The starting design is a nanobody that lays its CDR3 loop along a strand of its target, bacterial holo-[acyl-carrier-protein] synthase, while its framework rests against a helix.

Target sequence: MVLGVGLDLVELERIKKIYQRYGNRFAQKILGTKELAHFQEKKNKIEFLASRFAVKEATVKALGTGFTQGINFKDIETLNTPQGKPYLSLSGEAKIWFQKLGAKHSWLSLTHNTLVAGAVVILEG

Starting nanobody: EVQLVESGGGLVQAGGSLRLSCAASGFTSGILRTDWYRQAPGKQRVVVASIYGAGNTKYSNSVKGRFTISRDNAKNTVYLQMNSLKPEDTAVYYCAAEVLFDPGIALLYWGQGTQVTVSS

Predicted starting complex, target first:
């Protein structure tokens, strides 16, 4: 049975303006340690930031918490296997809330175009 | 549940070597990757070396060529061999494992950390 659904859309222009103003300080505030390492290698930094921001928002919406209860942006990372497949990595309070929810399965999908990055997270019991 | 226990830290002179161990227990078959992180005083925790279930490894530029990550599957233990140590390598070293919960999601587990101090 579905325990939570989170959907988020992030305009690339919004992220671009924030990144132009704050630069890498914004990335360091949003991205977890392993995401930040990947970010340093990316050509399209705005798409990367926007997609990761969308996943983090969708995840906390699916958890039903938002960024409350001590949940940090850095607790929610999108990482890749060596083959390039994305997966969601949860730590800290995000992990604790995920486990407390009793989820047994999760689904993640993300997409973007030249204007918007989007993410959906579904948690099932 | 996965539990991780680090060992092998200590005091060593510059140029010396140490080998850190990260012993895993519990549900270890779900481990997708194991990472070594370090946190120097007043600094953020950073990843320095990684090993995946298939054996692929990655290193940060600051340790490449000096540190080697390896795994002993019989002991469920990941090692970090640290050679040519410098005072800048002084930090608390943590192992962490990404444990597969479901095909698209992993949970991150941490060890307690072990202190490495490199004196000149």

All structures and binding effects described here are inferred by computation, not observed. Residues are numbered sequentially along each chain, not by an antibody scheme.

Binder Gly104, Ala106 and Leu108 form backbone hydrogen bonds with the strand carrying target Leu88 and Leu90. Binder Phe101, Ile105 and Leu107 gather around target Phe98, while binder Asp35 and Glu98 form salt bridges with target Lys34. Each variant is compared with the baseline, the best design so far.

## Positions 98, 102 and 107

What happens when Glu98Tyr, Asp102Trp and Leu107Trp arrive together?

Prediction: The variant is far inferior by the score. No reliable pose emerges. Aromatics replace residues that engage target Lys34, His105 and Phe98, so crowding is plausible, but no single substitution can be blamed.

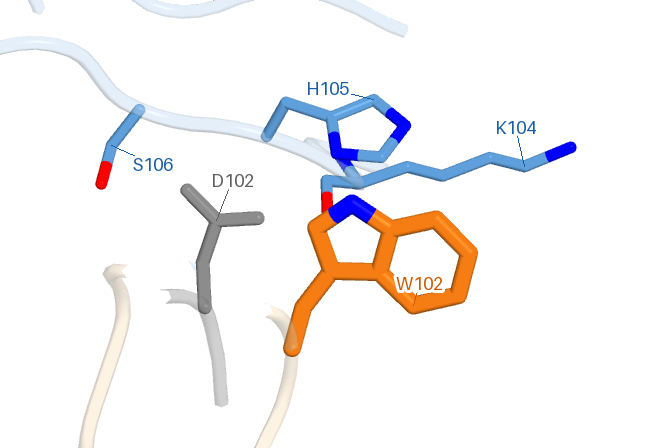
Asp102Trp is overlaid on the earlier pose near target Lys104, His105 and Ser106, with the old side chain gray, the new one orange and the target blue. Here and below, any dashes link polar atoms that lie close in one sampled model; the text follows the consensus of the predictions, so the two can differ.

## Position 100

How does Leu100Trp fare?

Prediction: It is superior by the score and becomes the baseline. The leucine has no lasting contact, whereas tryptophan lies against target Thr81 and Tyr87. Its broad ring probably reaches surface that leucine cannot.

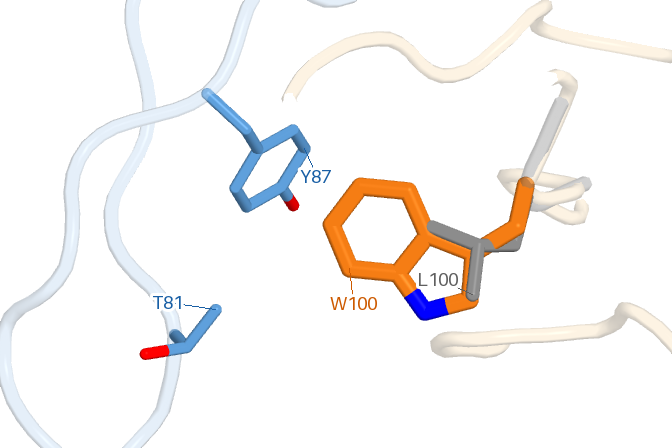
Leu100Trp is shown with target Thr81 and Tyr87.

## Position 102

What does Asp102Ser do?

Prediction: This variant is predicted to bind better and is carried forward. Serine keeps the hydrogen bond to the backbone of target Ser106 but gives up aspartate's contacts with target His105. Binder Ile105 also loses target Leu90. These losses do not explain the gain.

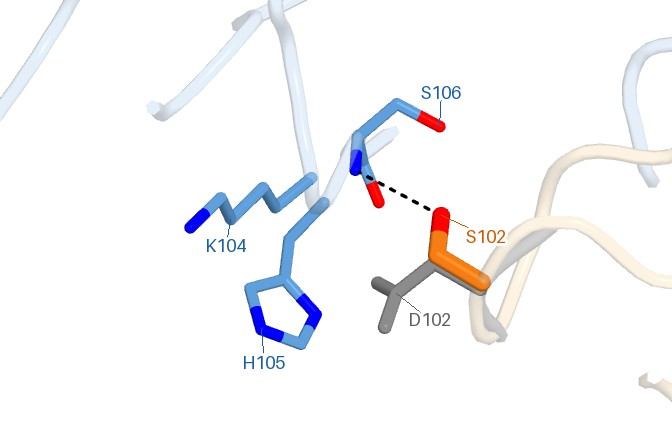
Asp102Ser is shown with target Lys104, His105 and Ser106.

## Position 107

Does Leu107Val make a difference?

Prediction: It is far inferior by the score, so leucine stays. Leucine nestles among target Leu90, Lys95, Phe98 and Gln99, while valine reaches only Lys95. Although binder Tyr109 now meets that lysine too, the shorter side chain seems to leave a hydrophobic patch unfilled.

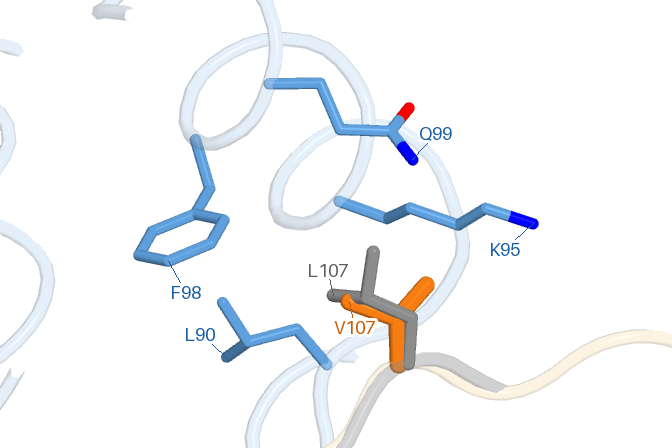
Leu107Val appears among target Leu90, Lys95, Phe98 and Gln99.

## Position 54

What about Ala54Asp, in CDR2?

Prediction: The score is about level, and the baseline stands. Aspartate rests against target Pro82, where alanine has no steady partner, and binder Val47 gains contact with target Thr33. Neither addition appears to matter much.

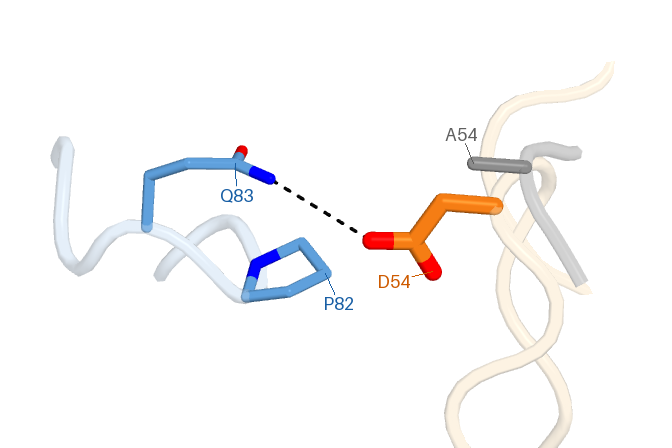
Ala54Asp is shown with target Pro82 and Gln83.

## Positions 101, 103 and 105

How does CDR3 respond to Phe101Arg, Pro103Arg and Ile105Leu?

Prediction: The variant is predicted to bind far worse. Binder Arg101 only grazes target Lys104, losing phenylalanine's packing around target Phe98. Binder Arg103 reaches target Trp107, and binder Leu105 adds target Leu90 and His105 to isoleucine's contacts. The cost cannot be divided among the three.

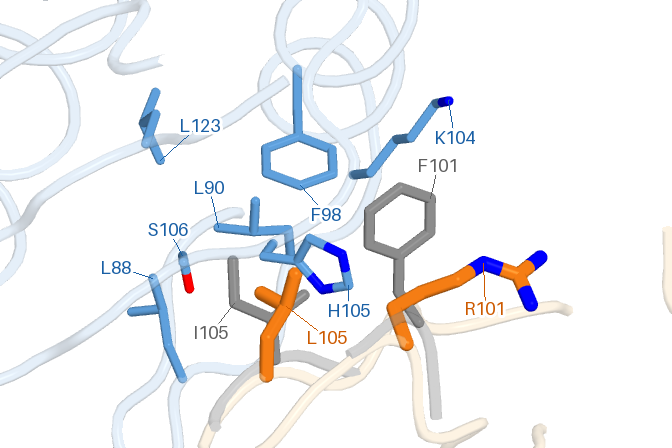
Ile105Leu and Phe101Arg appear with target Leu88, Leu90, Phe98, Lys104, His105 and Ser106.

## Position 56

Where does Asn56Ser rank?

Prediction: It roughly ties by the score and is not adopted here. Both side chains merely brush target Pro82, which suggests a peripheral position. Binder Val47 again picks up target Thr33.

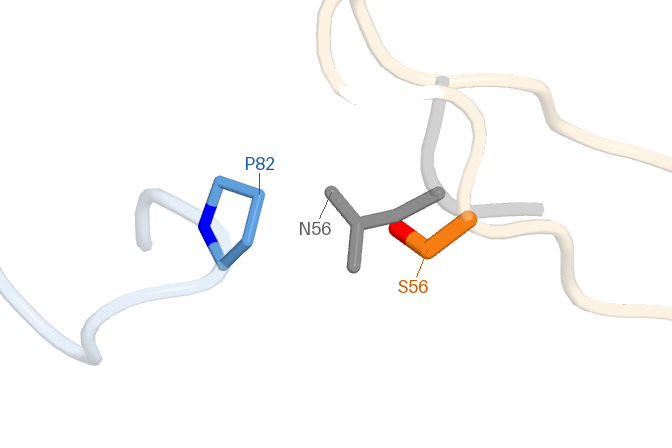
Asn56Ser is shown beside target Pro82.

## Positions 33, 54 and 56

What if Arg33Glu joins Ala54Asp and Asn56Ser?

Prediction: The combination is superior by the score, and all three enter the baseline. In CDR1, binder Arg33 holds a positive charge near target Lys34. Glutamate instead forms a salt bridge with that lysine and a hydrogen bond to target Tyr87. Binder Asp54 meets target Pro82, and binder Ile105 regains target Leu90.

Since each CDR2 substitution is neutral alone, the charge reversal is the likely source of the gain, though it is not tested by itself.

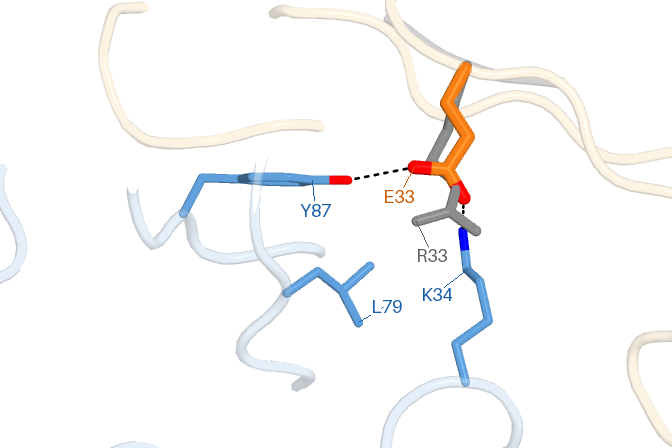
Arg33Glu is shown with target Lys34, Leu79 and Tyr87.

## Position 103

What follows from Pro103Leu?

Prediction: The variant is predicted to bind much worse. Proline hardly touches target Ser106, whereas leucine hydrogen-bonds to it through the backbone and leans on target Trp107. Binder Trp100, however, loses target Thr81. Proline's rigidity may help shape the loop, which its direct contacts would not reveal.

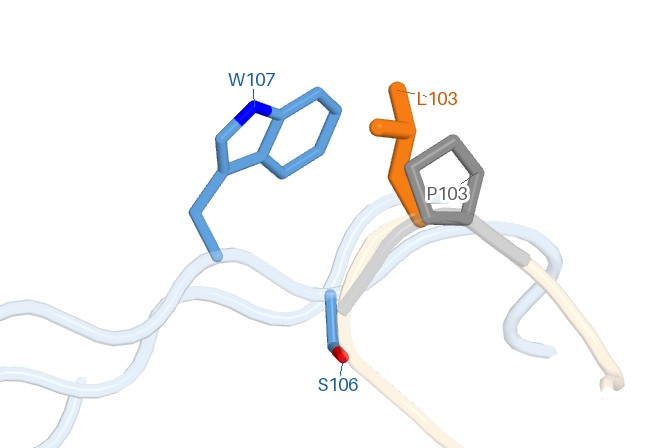
Pro103Leu appears beside target Ser106 and Trp107.

## Positions 56, 102 and 104

How do Ser56Gly, Ser102Val and Gly104Leu compare with the baseline?

Prediction: Together they are far inferior by the score, and the binder cannot be placed with confidence. In the baseline, binder Ser102 and Gly104 bond to the backbones of target Ser106 and Leu88, respectively. Bulkier side chains might obstruct that close approach, but their effects are not separated.

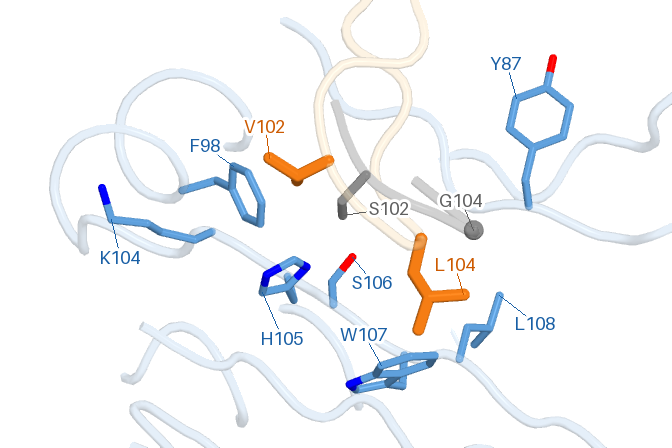
Gly104Leu and Ser102Val are overlaid on the earlier pose near target Tyr87, Phe98, His105, Ser106 and Trp107.

## Positions 32, 33 and 108

What is the effect of Leu32Glu, Glu33Gln and Leu108Met?

Prediction: This set is predicted to bind far worse. Binder Glu32 loses leucine's packing against target Tyr87. Binder Gln33 still bonds to that tyrosine but cannot form the salt bridge with target Lys34. Binder Met108 preserves leucine's contacts, so the visible losses lie in CDR1, though no cause is isolated.

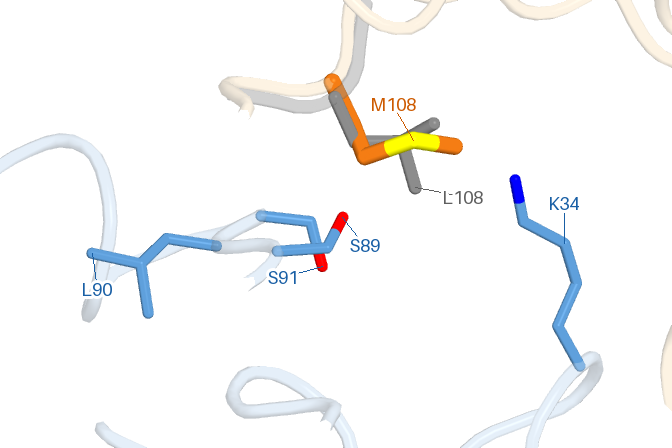
Leu108Met is shown with target Lys34, Ser89, Leu90 and Ser91.

## Position 101

What does Phe101Arg do alone?

Prediction: It is inferior by the score. Phenylalanine covers target Phe98, Ala103 and Lys104, while arginine just skims Lys104. Binder Trp100 loses target Thr81, and binder Ser102 shifts its hydrogen bond from target Ser106 to His105. A long, positive side chain may be ill suited to a hydrophobic patch bordered by lysine.

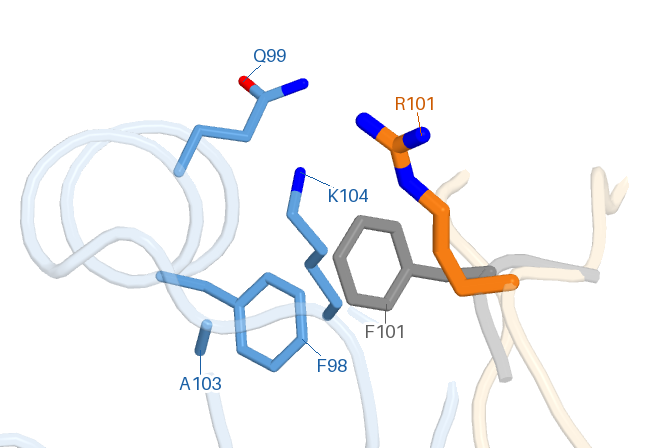
Phe101Arg appears with target Phe98, Gln99, Ala103 and Lys104.

## Positions 33, 103 and 107

Where do Glu33Ser, Pro103Arg and Leu107Phe leave the design?

Prediction: By the score, it is far inferior. Binder Ser33 offers target Lys34 a hydrogen bond in place of a salt bridge. Binder Arg103 adds contacts along target His105 to Trp107, and binder Phe107 keeps leucine's partners, while binder Asp35, Asp54 and Phe101 each lose some packing. Lost charge pairing and altered loop shape could both contribute.

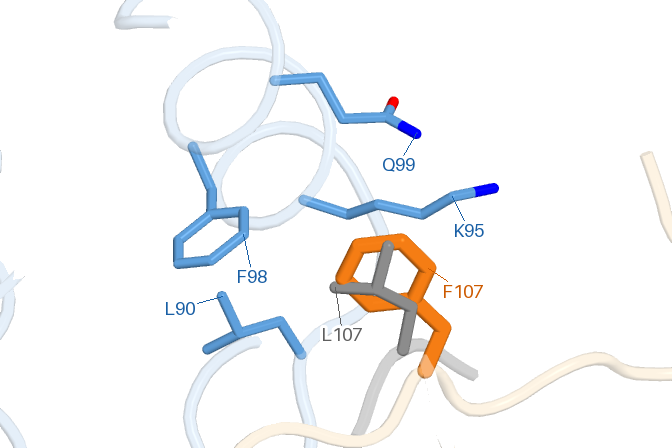
Leu107Phe is shown among target Leu90, Lys95, Phe98 and Gln99.

## Position 106

How does Ala106Leu turn out?

Prediction: It is predicted to bind far worse, with no trustworthy pose. Alanine sits against target Tyr87 while its backbone pairs with target Leu88 and Leu90. A larger side chain probably cannot fit without disturbing that pairing.

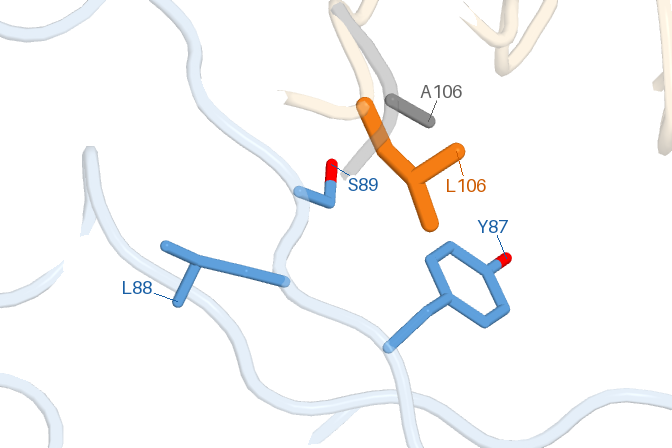
Ala106Leu is overlaid on the earlier pose beside target Tyr87, Leu88 and Ser89.

## Position 54 again

Does Asp54Leu change the ranking?

Prediction: The variant is inferior by the score. Leucine leaves target Pro82 and only brushes target Gln83, while binder Ser102 switches from the backbone of target Ser106 to that of Lys104. Alanine also lacks the Pro82 contact without penalty, so poorly buried hydrophobic bulk is a likelier explanation.

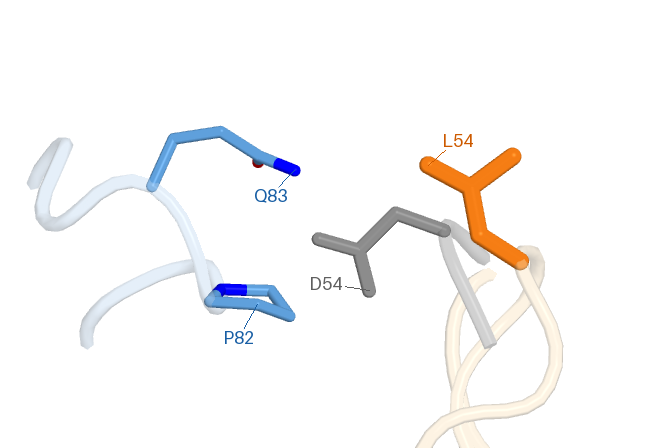
Asp54Leu is shown with target Pro82 and Gln83.

## Positions 52, 98 and 108

What comes of Tyr52Leu, Glu98Asp and Leu108Glu?

Prediction: The trio is predicted to bind much worse. Binder position 52 moves from target Pro82 to His38. Binder Glu108 gains a salt bridge to target Lys34 but sits near the negative target Glu77, and binder positions 33 and 98 lose their bridges to that lysine. The combination appears to upset the charge network.

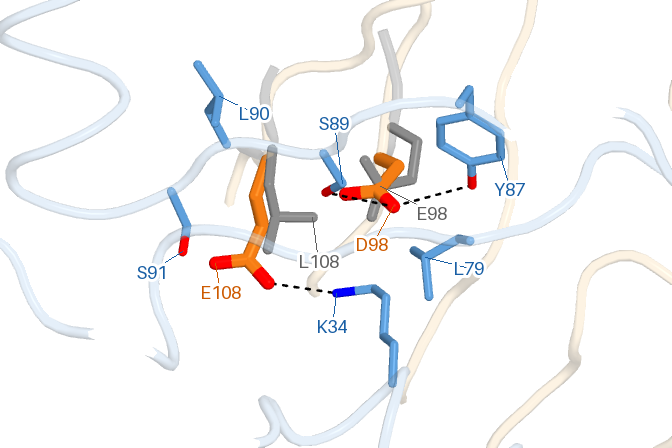
Leu108Glu and Glu98Asp appear with target Lys34, Leu79, Tyr87, Ser89, Leu90 and Ser91.

## Position 109

What should we expect from Tyr109Arg?

Prediction: It is far inferior by the score. Tyrosine lightly touches target Lys95 and Gln99, whereas arginine brings a positive charge close to that lysine. Repulsion is a reasonable inference, and binder Tyr37 also loses its packing against target Lys34.

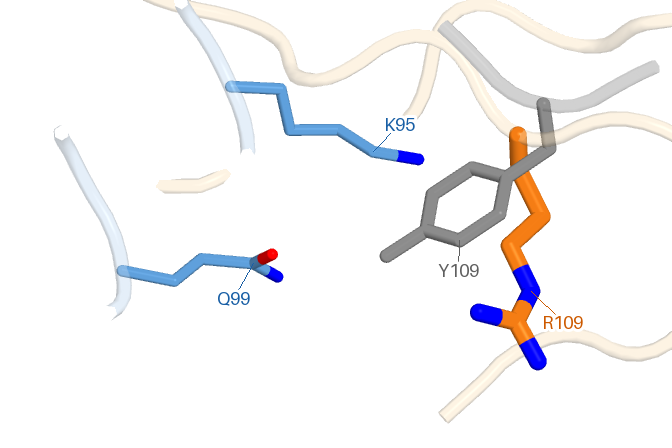
Tyr109Arg is shown beside target Lys95 and Gln99.

## Positions 54, 100 and 101

How do Asp54Asn, Trp100Leu and Phe101Ala fare together?

Prediction: The variant is predicted to bind about as well as the baseline, which stays. Binder Asn54 retains target Pro82, but binder Leu100 loses target Thr81 and Tyr87, and binder Ala101 scarcely reaches target Phe98. The contacts do not explain the tie, which suggests that neither aromatic ring is indispensable.

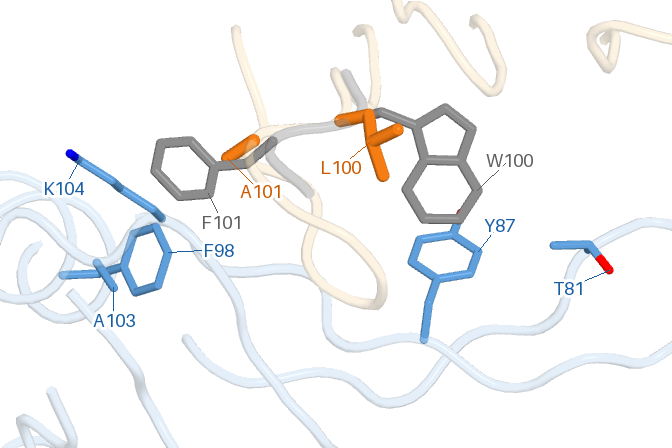
Phe101Ala and Trp100Leu appear with target Thr81, Tyr87, Phe98, Ala103 and Lys104.

## What the predictions favor

The best design carries Arg33Glu, Ala54Asp, Asn56Ser, Leu100Trp and Asp102Ser. It is predicted to bind far better than the start, with a confidently modelled interface.

Final nanobody: EVQLVESGGGLVQAGGSLRLSCAASGFTSGILETDWYRQAPGKQRVVVASIYGDGSTKYSNSVKGRFTISRDNAKNTVYLQMNSLKPEDTAVYYCAAEVWFSPGIALLYWGQGTQVTVSS

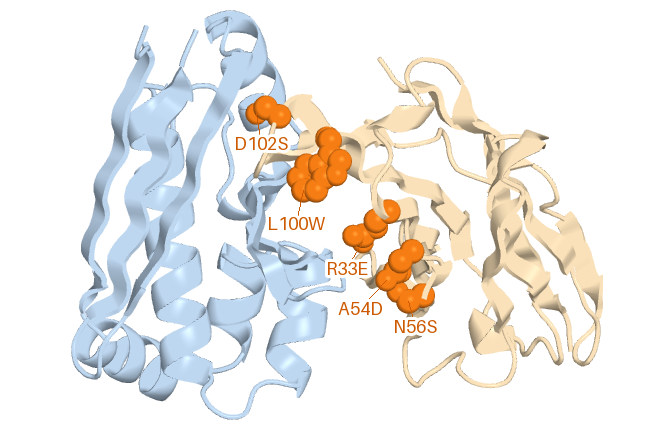
The whole final complex shows the target in pale blue and the binder in pale orange, with side chains that differ from the start as orange spheres.

The predictions favor a CDR3 whose backbone pairs with target Leu88 and Leu90, with small residues at binder positions 104 and 106 and proline at 103. Around target Phe98, they favor hydrophobic packing from binder Ile105 and Leu107, with valine apparently too short at 107. Binder Trp100 and Ser102 each improve the score, although a variant lacking both Trp100 and Phe101 holds level.

Around target Lys34, the preferred arrangement is acidic binder side chains at 33, 35 and 98, supported by packing from framework Tyr37 and Val47. Binder positions 54 and 56 tolerate several small or polar residues.

The predictions argue against positive charge near target Lys34 or Lys95, arginine at binder position 101, and leucine at binder positions 54, 103 or 106.